# A minibinder against a Murdochiella thioredoxin family protein

The starting design is a helical minibinder of 82 residues that lays a short loop against its target, a thioredoxin family protein from Murdochiella. All structures and binding outcomes here come from computation rather than measurement.

Target sequence: MMKRQTKIGILCLALLFALSACGKSPNPESSASESVSTVQESSASDSMASSESASQEESISDSTDESSEELTEEQKTYEKIIATYPAITMQDVNDAIESKKELLFYAGRVTCPYCVKFTPTMQQIVSDNALSLSALDTTRDPTFLDFADKHGIEYIPALIYIKDGEVRPVKMDDPYPRADVEESMKAVGVSLK

Starting binder: MSRRERRRLRKYFVRGIIRYSGVILAKKDADYFFEYFLYNNFDDDDEVTEGDADEFLEEFVREKKREYGEDGYKNYFYNFPQ

This is the structural model for those sequences.
Amino acid sequence: MMKRQTKIGILCLALLFALSACGKSPNPESSASESVSTVQESSASDSMASSESASQEESISDSTDESSEELTEEQKTYEKIIATYPAITMQDVNDAIESKKELLFYAGRVTCPYCVKFTPTMQQIVSDNALSLSALDTTRDPTFLDFADKHGIEYIPALIYIKDGEVRPVKMDDPYPRADVEESMKAVGVSLK
Amino acid sequence: MSRRERRRLRKYFVRGIIRYSGVILAKKDADYFFEYFLYNNFDDDDEVTEGDADEFLEEFVREKKREYGEDGYKNYFYNFPQ
């Protein structure tokens, strides 16, 4: 097989015409997606409810429905959940490691559907067990990625427990059944009631 | 490729996604990208190495940087298809 040349060149050509402006997945296999170069999600900006308090964006986003300037209802729920936790950075994580201070934190981003799916369950666990949880936004703190690589954290959503200077990732996977998440939290030493 | 070799290569590839793109993905998206890598570049009887993963990821990210710019290419990965 000609590994160097086979598919990479084809991807370039597809991107050239695509519109796939983005993720409509101009899969090489489905090269017929010559259609909308700029996929637009129209109406999501109907009004109200959504993030309407920031409705100025509305005046500028008329043609960018799919550009994700507008959050879905599930993404709004994610933002509300995350906002209830102290926001931290990698400096806070590194300080906890160095000082051997206990820290339990979540890492993710609003553009990750699995993060959006997970965090309601996380909120229930945290609330029911009176845990202290902090939240790190992987989009706003890219130095998290160096930490993740160093500690074998391969995916988001991630839940990580710092205890005695040790980094203990909680093993979790879609669809994040609450009992499995709790079992994995206990496995790394998180005290659940 | 044996199941053990495939599992090792997947782990290497997934960590490579972070190193080359600067973006961390959900497991199902990362697994899809690994399967895409295999499907589009190799036949069933090919041997696939960690070097192949590096070459693919480096070039894939380079192409996204050409298409969307250094300041924009991460948005492709942030929205990587489900």
């Amino acid at each position: 097989m000609m590994k160097r040349q086979t598919k990479i060149g084809i991807l370039c050509l597809a991107l050239l015409f695509a519109l796939s402006a983005c993720g409509k997945s101009p899969n090489p296999e489905s090269s017929a997606s010559e259609s909308v170069s700029t996929v637009q999600e129209s109406s999501a900006s109907d009004s109200m409810a959504s993030s309407e308090s920031a409705s100025q964006e509305e005046s500028i986003s008329d043609s960018t429905d799919e550009s994700s300037e507008e959050l879905t209802e599930e993404q709004k729920t994610y933002e509300k959940i995350i906002a209830t936790y102290p926001a931290i950075t990698m400096q806070d994580v590194n300080d906890a490691i160095e000082s051997k201070k206990e820290l339990l934190f979540y890492a993710g981003r609003v553009t990750c559907p699995y993060c959006v799916k997970f965090t309601p369950t996380m909120q229930q666990i945290v609330s029911d067990n009176a845990l202290s949880l902090s939240a790190l936004d992987t989009t706003r703190d890219p130095t998290f990625l160096d930490f993740a690589d160093k500690h074998g954290i391969e995916y988001i959503p991630a839940l990580i427990y710092i205890k005695d200077g040790e980094v203990r990732p909680v093993k979790m996977d879609d669809p994040y059944p609450r009992a499995d998440v709790e079992e994995s939290m206990k496995a790394v030493g998180v005290s659940l009631k | 490729m044996s199941r053990r070799e495939r599992r090792r290569l997947r782990k290497y590839f997934v960590r490579g996604i972070i190193r080359y793109s600067g973006v961390i993905l959900a497991k199902k998206d990362a697994d899809y990208f690994f399967e895409y890598f295999l499907y589009n570049n190799f036949d069933d009887d090919d041997e696939v190495t960690e070097g192949d993963a590096d070459e693919f990821l480096e070039e894939f990210v380079r192409e996204k940087k050409r298409e969307y710019g250094e300041d924009g290419y991460k948005n492709y990965f942030y929205n990587f298809p489900q």

In that loop, binder I24 nestles among target T138, L145, E154, Y155 and I156, with a backbone hydrogen bond to target R109. Binder L25 pairs backbones with target I156, and binder A26 rests on target Y114. Helix 1 covers target L145, D149 and E154, helix 2 meets Y114, Y155, D173 and D174, and helix 4 reaches R109 and T139.

Each step makes one or more swaps in the working design, the best binder so far, and is compared with it.

## The loop beside target Y114 and the outlying positions

Step 1, A26→S/E35→R/N79→S, is predicted to bind more weakly. Serine still touches target Y114, while binder positions 35 and 79 have no stable contact before or after. The binder shifts, bringing its Y78 against target T111 and its K11 away from target E154. The new hydroxyl at the interface is a suspect, but this step cannot separate the swaps.

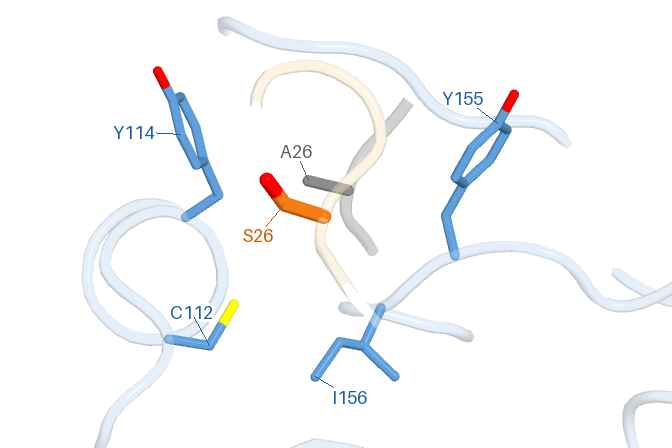
A26→S near target C112, Y114, Y155 and I156, with the old side chain gray, the new one orange and target residues blue. In every panel, a dashed line is a polar contact in that particular model; the text counts only contacts that most of the models share.

With N41→Q/E47→D in step 2, predicted binding is about the same. Binder N41 only grazes target K7, glutamine loses that touch, and position 47 stays clear of the target. Both swaps preserve the side chain's chemistry.

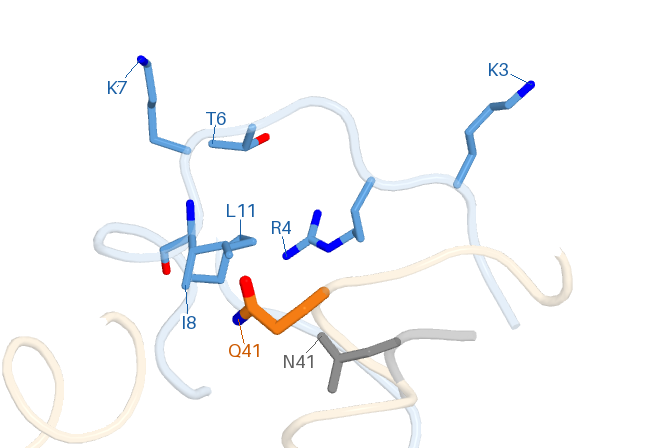
N41→Q near target K3, R4, K7 and I8.

Step 3 tries R15→N/A26→M/E67→R and is predicted to bind far more weakly. No reliable pose emerges, so only the old contacts can guide us. Binder R15 forms a salt bridge and a hydrogen bond with target D149, and asparagine has neither its charge nor its reach. Methionine may also crowd target Y114, whereas binder E67 only brushes target L15.

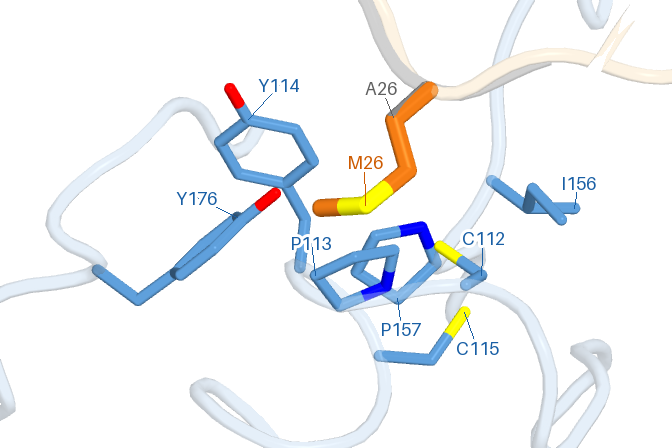
A26→M, with the variant laid onto the earlier design's pose, near target C112, P113, Y114 and I156.

E5→K, in step 4, leaves predicted binding essentially unchanged. Neither side chain engages the target, which probably explains why reversing the charge matters so little.

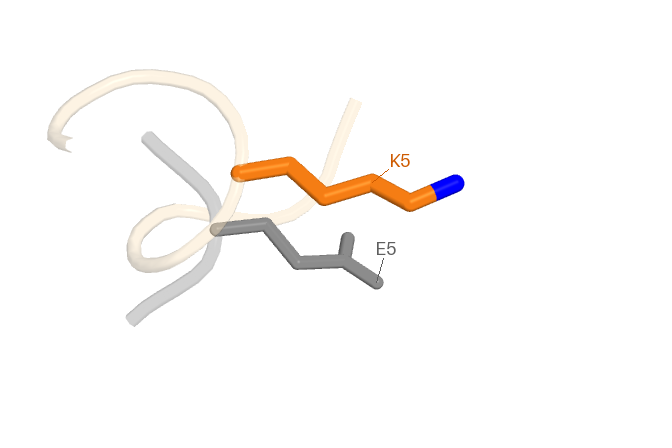
E5→K, with no target residue close enough to draw.

Step 5 makes A26→S alone, and the binder is predicted to bind much more weakly. Serine keeps the contact with target Y114, but binder K11 again leaves target E154, and binder F42 meets target I8. I infer that this site prefers a nonpolar methyl to a hydroxyl, which is costly to shield from water. The contacts do not explain why the penalty exceeds that of step 1.

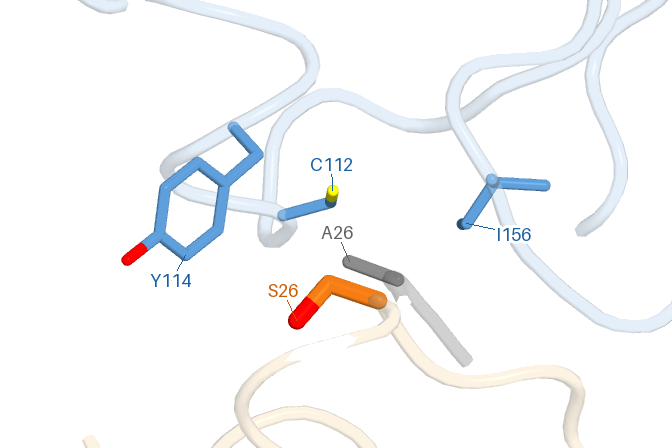
A26→S beside target C112, Y114 and I156.

A26→M/N40→E, step 6, is also predicted to bind far more weakly, and gives no trustworthy pose. Binder N40 has only a glancing contact with target K7, while A26 sits against target Y114. Both methionine variants carry other swaps, but their shared result suggests little room at position 26.

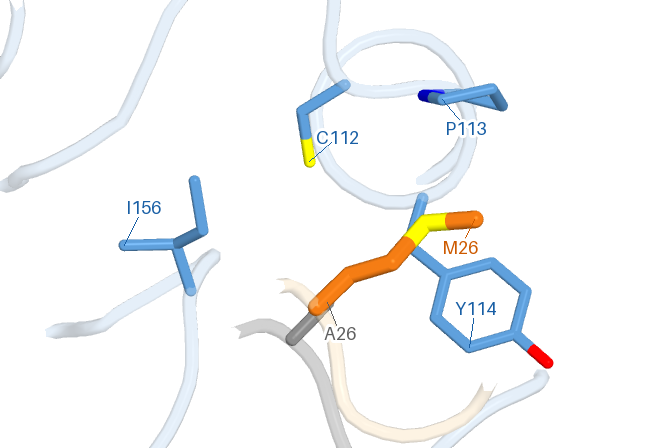
A26→M beside target C112, P113, Y114 and I156.

## Helix 4 and the periphery

Step 7 introduces Y12→H/Y78→E and is predicted to bind more tightly, so both swaps enter the working design. Binder position 12 stays off the target. At 78, glutamate retains tyrosine's backbone hydrogen bond to target R109 and its packing on R109 and T139. It adds a hydrogen bond to T139 and a backbone one to target T111. A carboxylate plausibly suits this patch of arginine and threonines, though the swap is not tested alone. Binder K11 loses target E154 here too, so that loss need not be damaging.

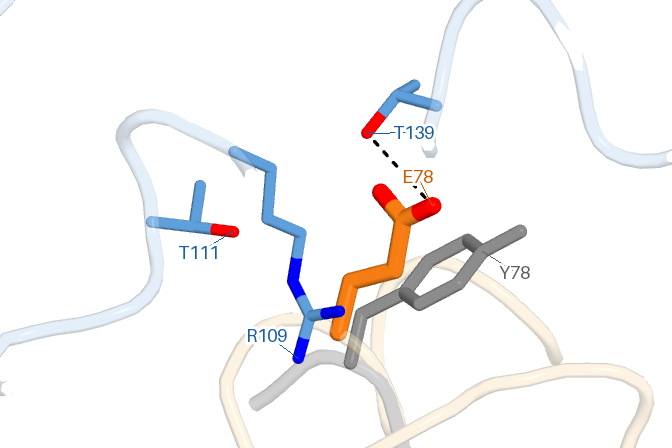
Y78→E among target R109, T111 and T139.

In step 8, K64→Q/Y68→W is predicted to bind far more weakly. Neither original residue has a lasting contact with the target, and afterwards binder Q64 merely skims target L16. The pose moves, but the contacts do not account for so large a drop.

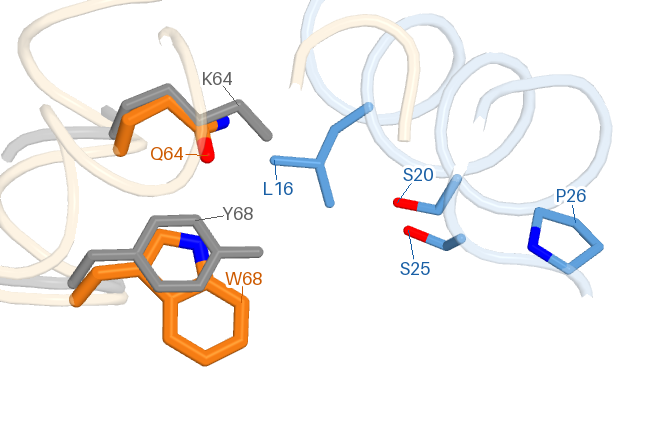
K64→Q/Y68→W near target L16, S20, S25 and P26.

Predicted binding holds roughly level with D43→E/E67→D in step 9. Each swap trades one acid for another, and neither position engages the target in either version.

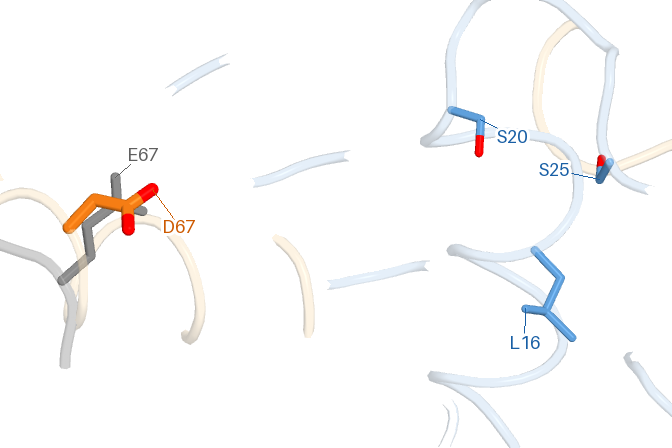
E67→D near target L16, S20 and S25.

Step 10, F80→W, makes no real difference to predicted binding. Neither ring settles on the target. As the pose adjusts, binder D29 meets target Y114 and binder E78 loses its backbone hydrogen bond to target T111, changes that may be minor or may cancel.

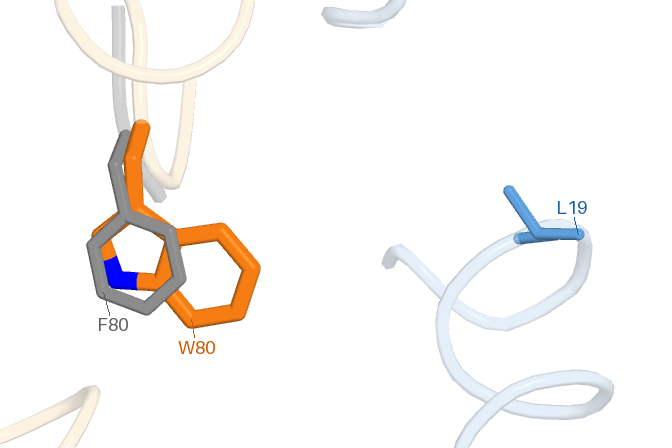
F80→W near target L19.

## Around target Y155, and position 72

D31→L, in step 11, is predicted to bind more tightly and is carried forward. Leucine, like aspartate, only brushes target Y155, so direct packing explains little. The new contact is a salt bridge from binder K27 to target D173. Removing a nearby negative charge may free K27 for that pairing, and leucine's greater helix propensity may steady helix 2.

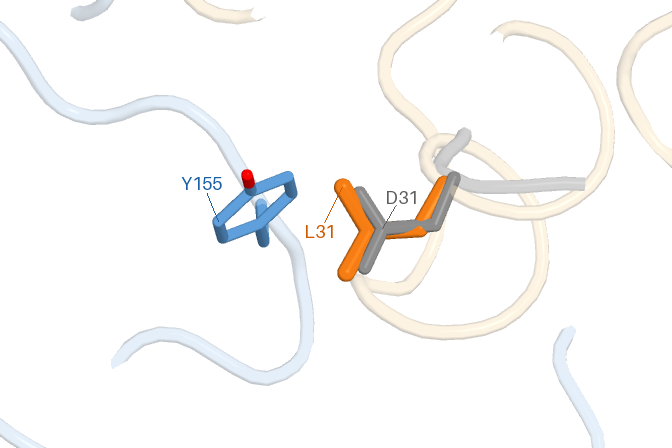
D31→L beside target Y155.

Step 12 pairs I24→V/F56→M and is predicted to bind far more weakly, with no dependable pose. Binder I24 fills the site around target L145, Y155 and I156, and valine, a carbon shorter, could leave a gap. Binder F56 makes no stable target contact but could support the fold, so either swap may contribute.

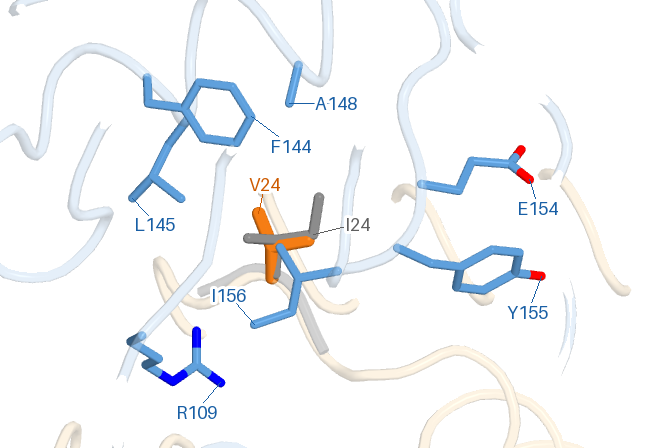
I24→V among target R109, F144, L145, Y155 and I156.

With G72→N, step 13 shows no appreciable change in predicted binding. This binder loop position lies away from the target, and asparagine can often adopt the turn conformations that glycine favors.

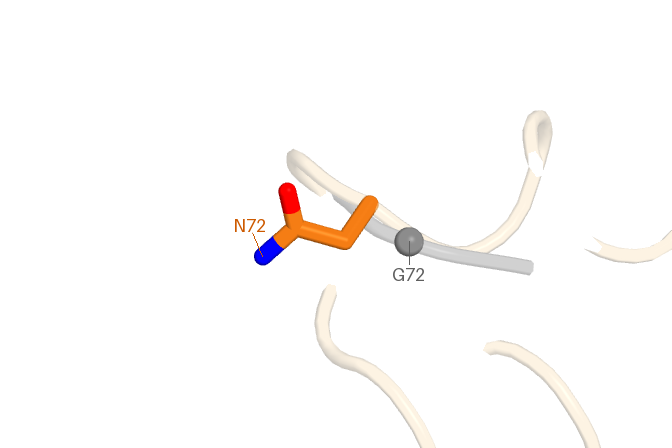
G72→N, with no target residue near enough to show.

## Helix 3 and the flanks of the central loop

For D52→N/K64→Y in step 14, the prediction is much weaker binding. Binder D52 has a salt bridge to target R4 in the working design, whereas neutral asparagine just grazes target M1. Binder Y64 finds target I10 where lysine had no partner, and binder Y32, F33 and Y36 pick up target L16, L13 and G9. Meanwhile, binder I24 loses target T138. New contacts with the target's N-terminal stretch apparently do not make up for what is disturbed.

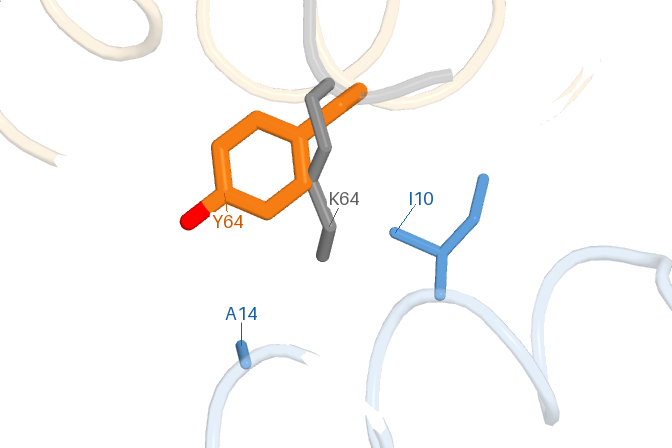
K64→Y near target I10 and A14, with the old binder laid onto the new pose.

Step 15, R15→Q/I18→F/E63→Y, is predicted to bind far more weakly, and the binder cannot be placed reliably. Glutamine cannot reproduce binder R15's salt bridge to target D149, and phenylalanine may be too bulky where binder I18 meets target L145. Binder E63 has only a faint contact with target L16. As in step 3, the loss of R15 is a plausible cause but is not isolated.

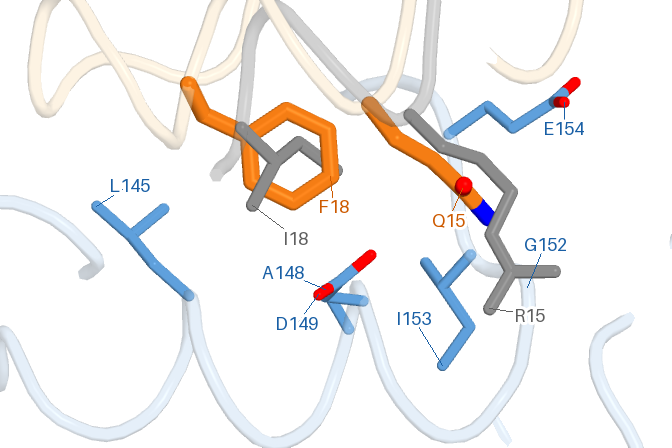
R15→Q/I18→F near target L145, A148, D149 and E154.

K28→P/F60→Y/G72→N, in step 16, is predicted to bind more tightly, and all three swaps join the working design. Proline keeps lysine's contact with target Y114 but gives up target D174, salt bridge included. Proline often fits the first turn of a helix and stacks well on aromatic rings, so it may stiffen the loop's exit. Binder positions 60 and 72 remain off the target. G72→N was neutral alone, which points toward the other swaps without deciding between them.

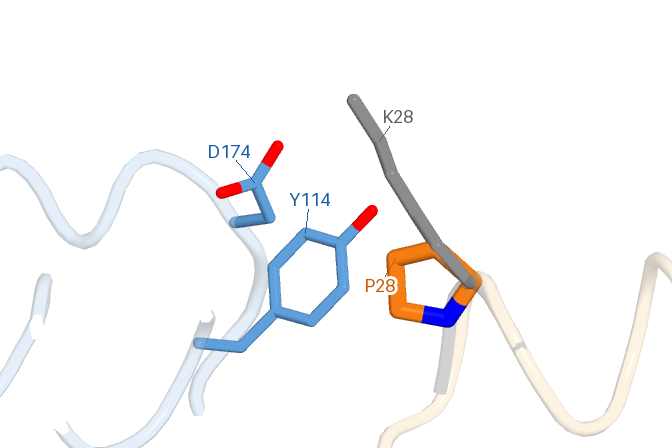
K28→P near target Y114 and D174, with the old binder laid onto the new pose.

Step 17 makes Y60→Q/F77→E, which is predicted to bind much more weakly. Binder F77 only skims target R109, while glutamate forms a salt bridge with it and a hydrogen bond to target T111. Yet binder E78 loses its backbone hydrogen bond to R109, binder I24 loses target T138, and binder K11 loses the salt bridge it has by now formed with target E154. The adjacent glutamates may compete for one patch, or removing the aromatic rings may loosen the binder's fold, although position 60 never engages the target.

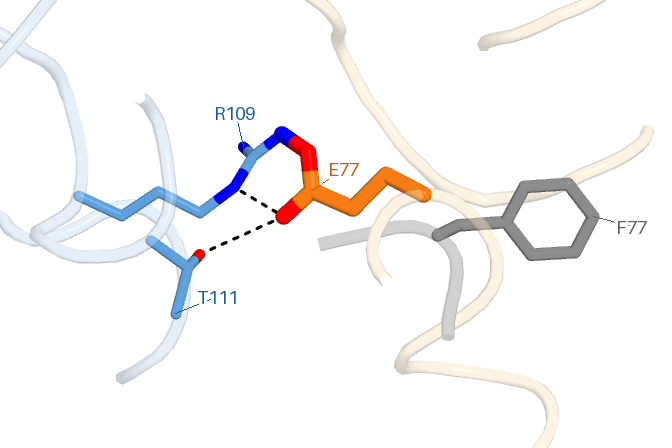
F77→E beside target R109 and T111.

## What the target wants

The best design comes from step 16 and carries Y12→H/K28→P/D31→L/F60→Y/G72→N/Y78→E. It has a confidently modelled interface and is predicted to bind far more tightly than the start.

Final binder: MSRRERRRLRKHFVRGIIRYSGVILAKPDALYFFEYFLYNNFDDDDEVTEGDADEFLEEYVREKKREYGEDNYKNYFENFPQ

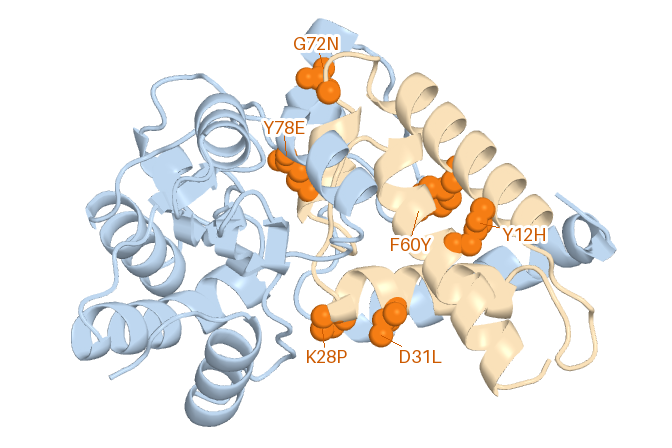
The whole final complex, with the target pale blue, the binder pale orange and side chains that differ from the start as orange spheres.

The predictions favor keeping the binder's central loop intact: a bulky aliphatic I24 among target L145, Y155 and I156, the L25 backbone paired with target I156, and a small, nonpolar A26 on target Y114. Around it, they favor nonpolar binder V14 and A30 on target Y155, I18 on target L145, and P28 on target Y114.

The favored charges are complementary. Binder K11, R15 and K27 meet target E154, D149 and D173, while binder E78 hydrogen-bonds into the patch of target R109, T111 and T139. At the edge, binder D43 and D46 pair with target K7 and K3, and binder Y32 and F42 rest on target F17 and R4, though no step isolates the value of these contacts. Leucine is preferred to aspartate at binder position 31.

The clearest swap to avoid is serine at binder position 26. Evidence from combined swaps also argues against enlarging A26, shortening I24, neutralizing R15, replacing K64 or placing a second acid at position 77. Extra contacts alone do not ensure tighter predicted binding, particularly when the central loop loses some of its packing.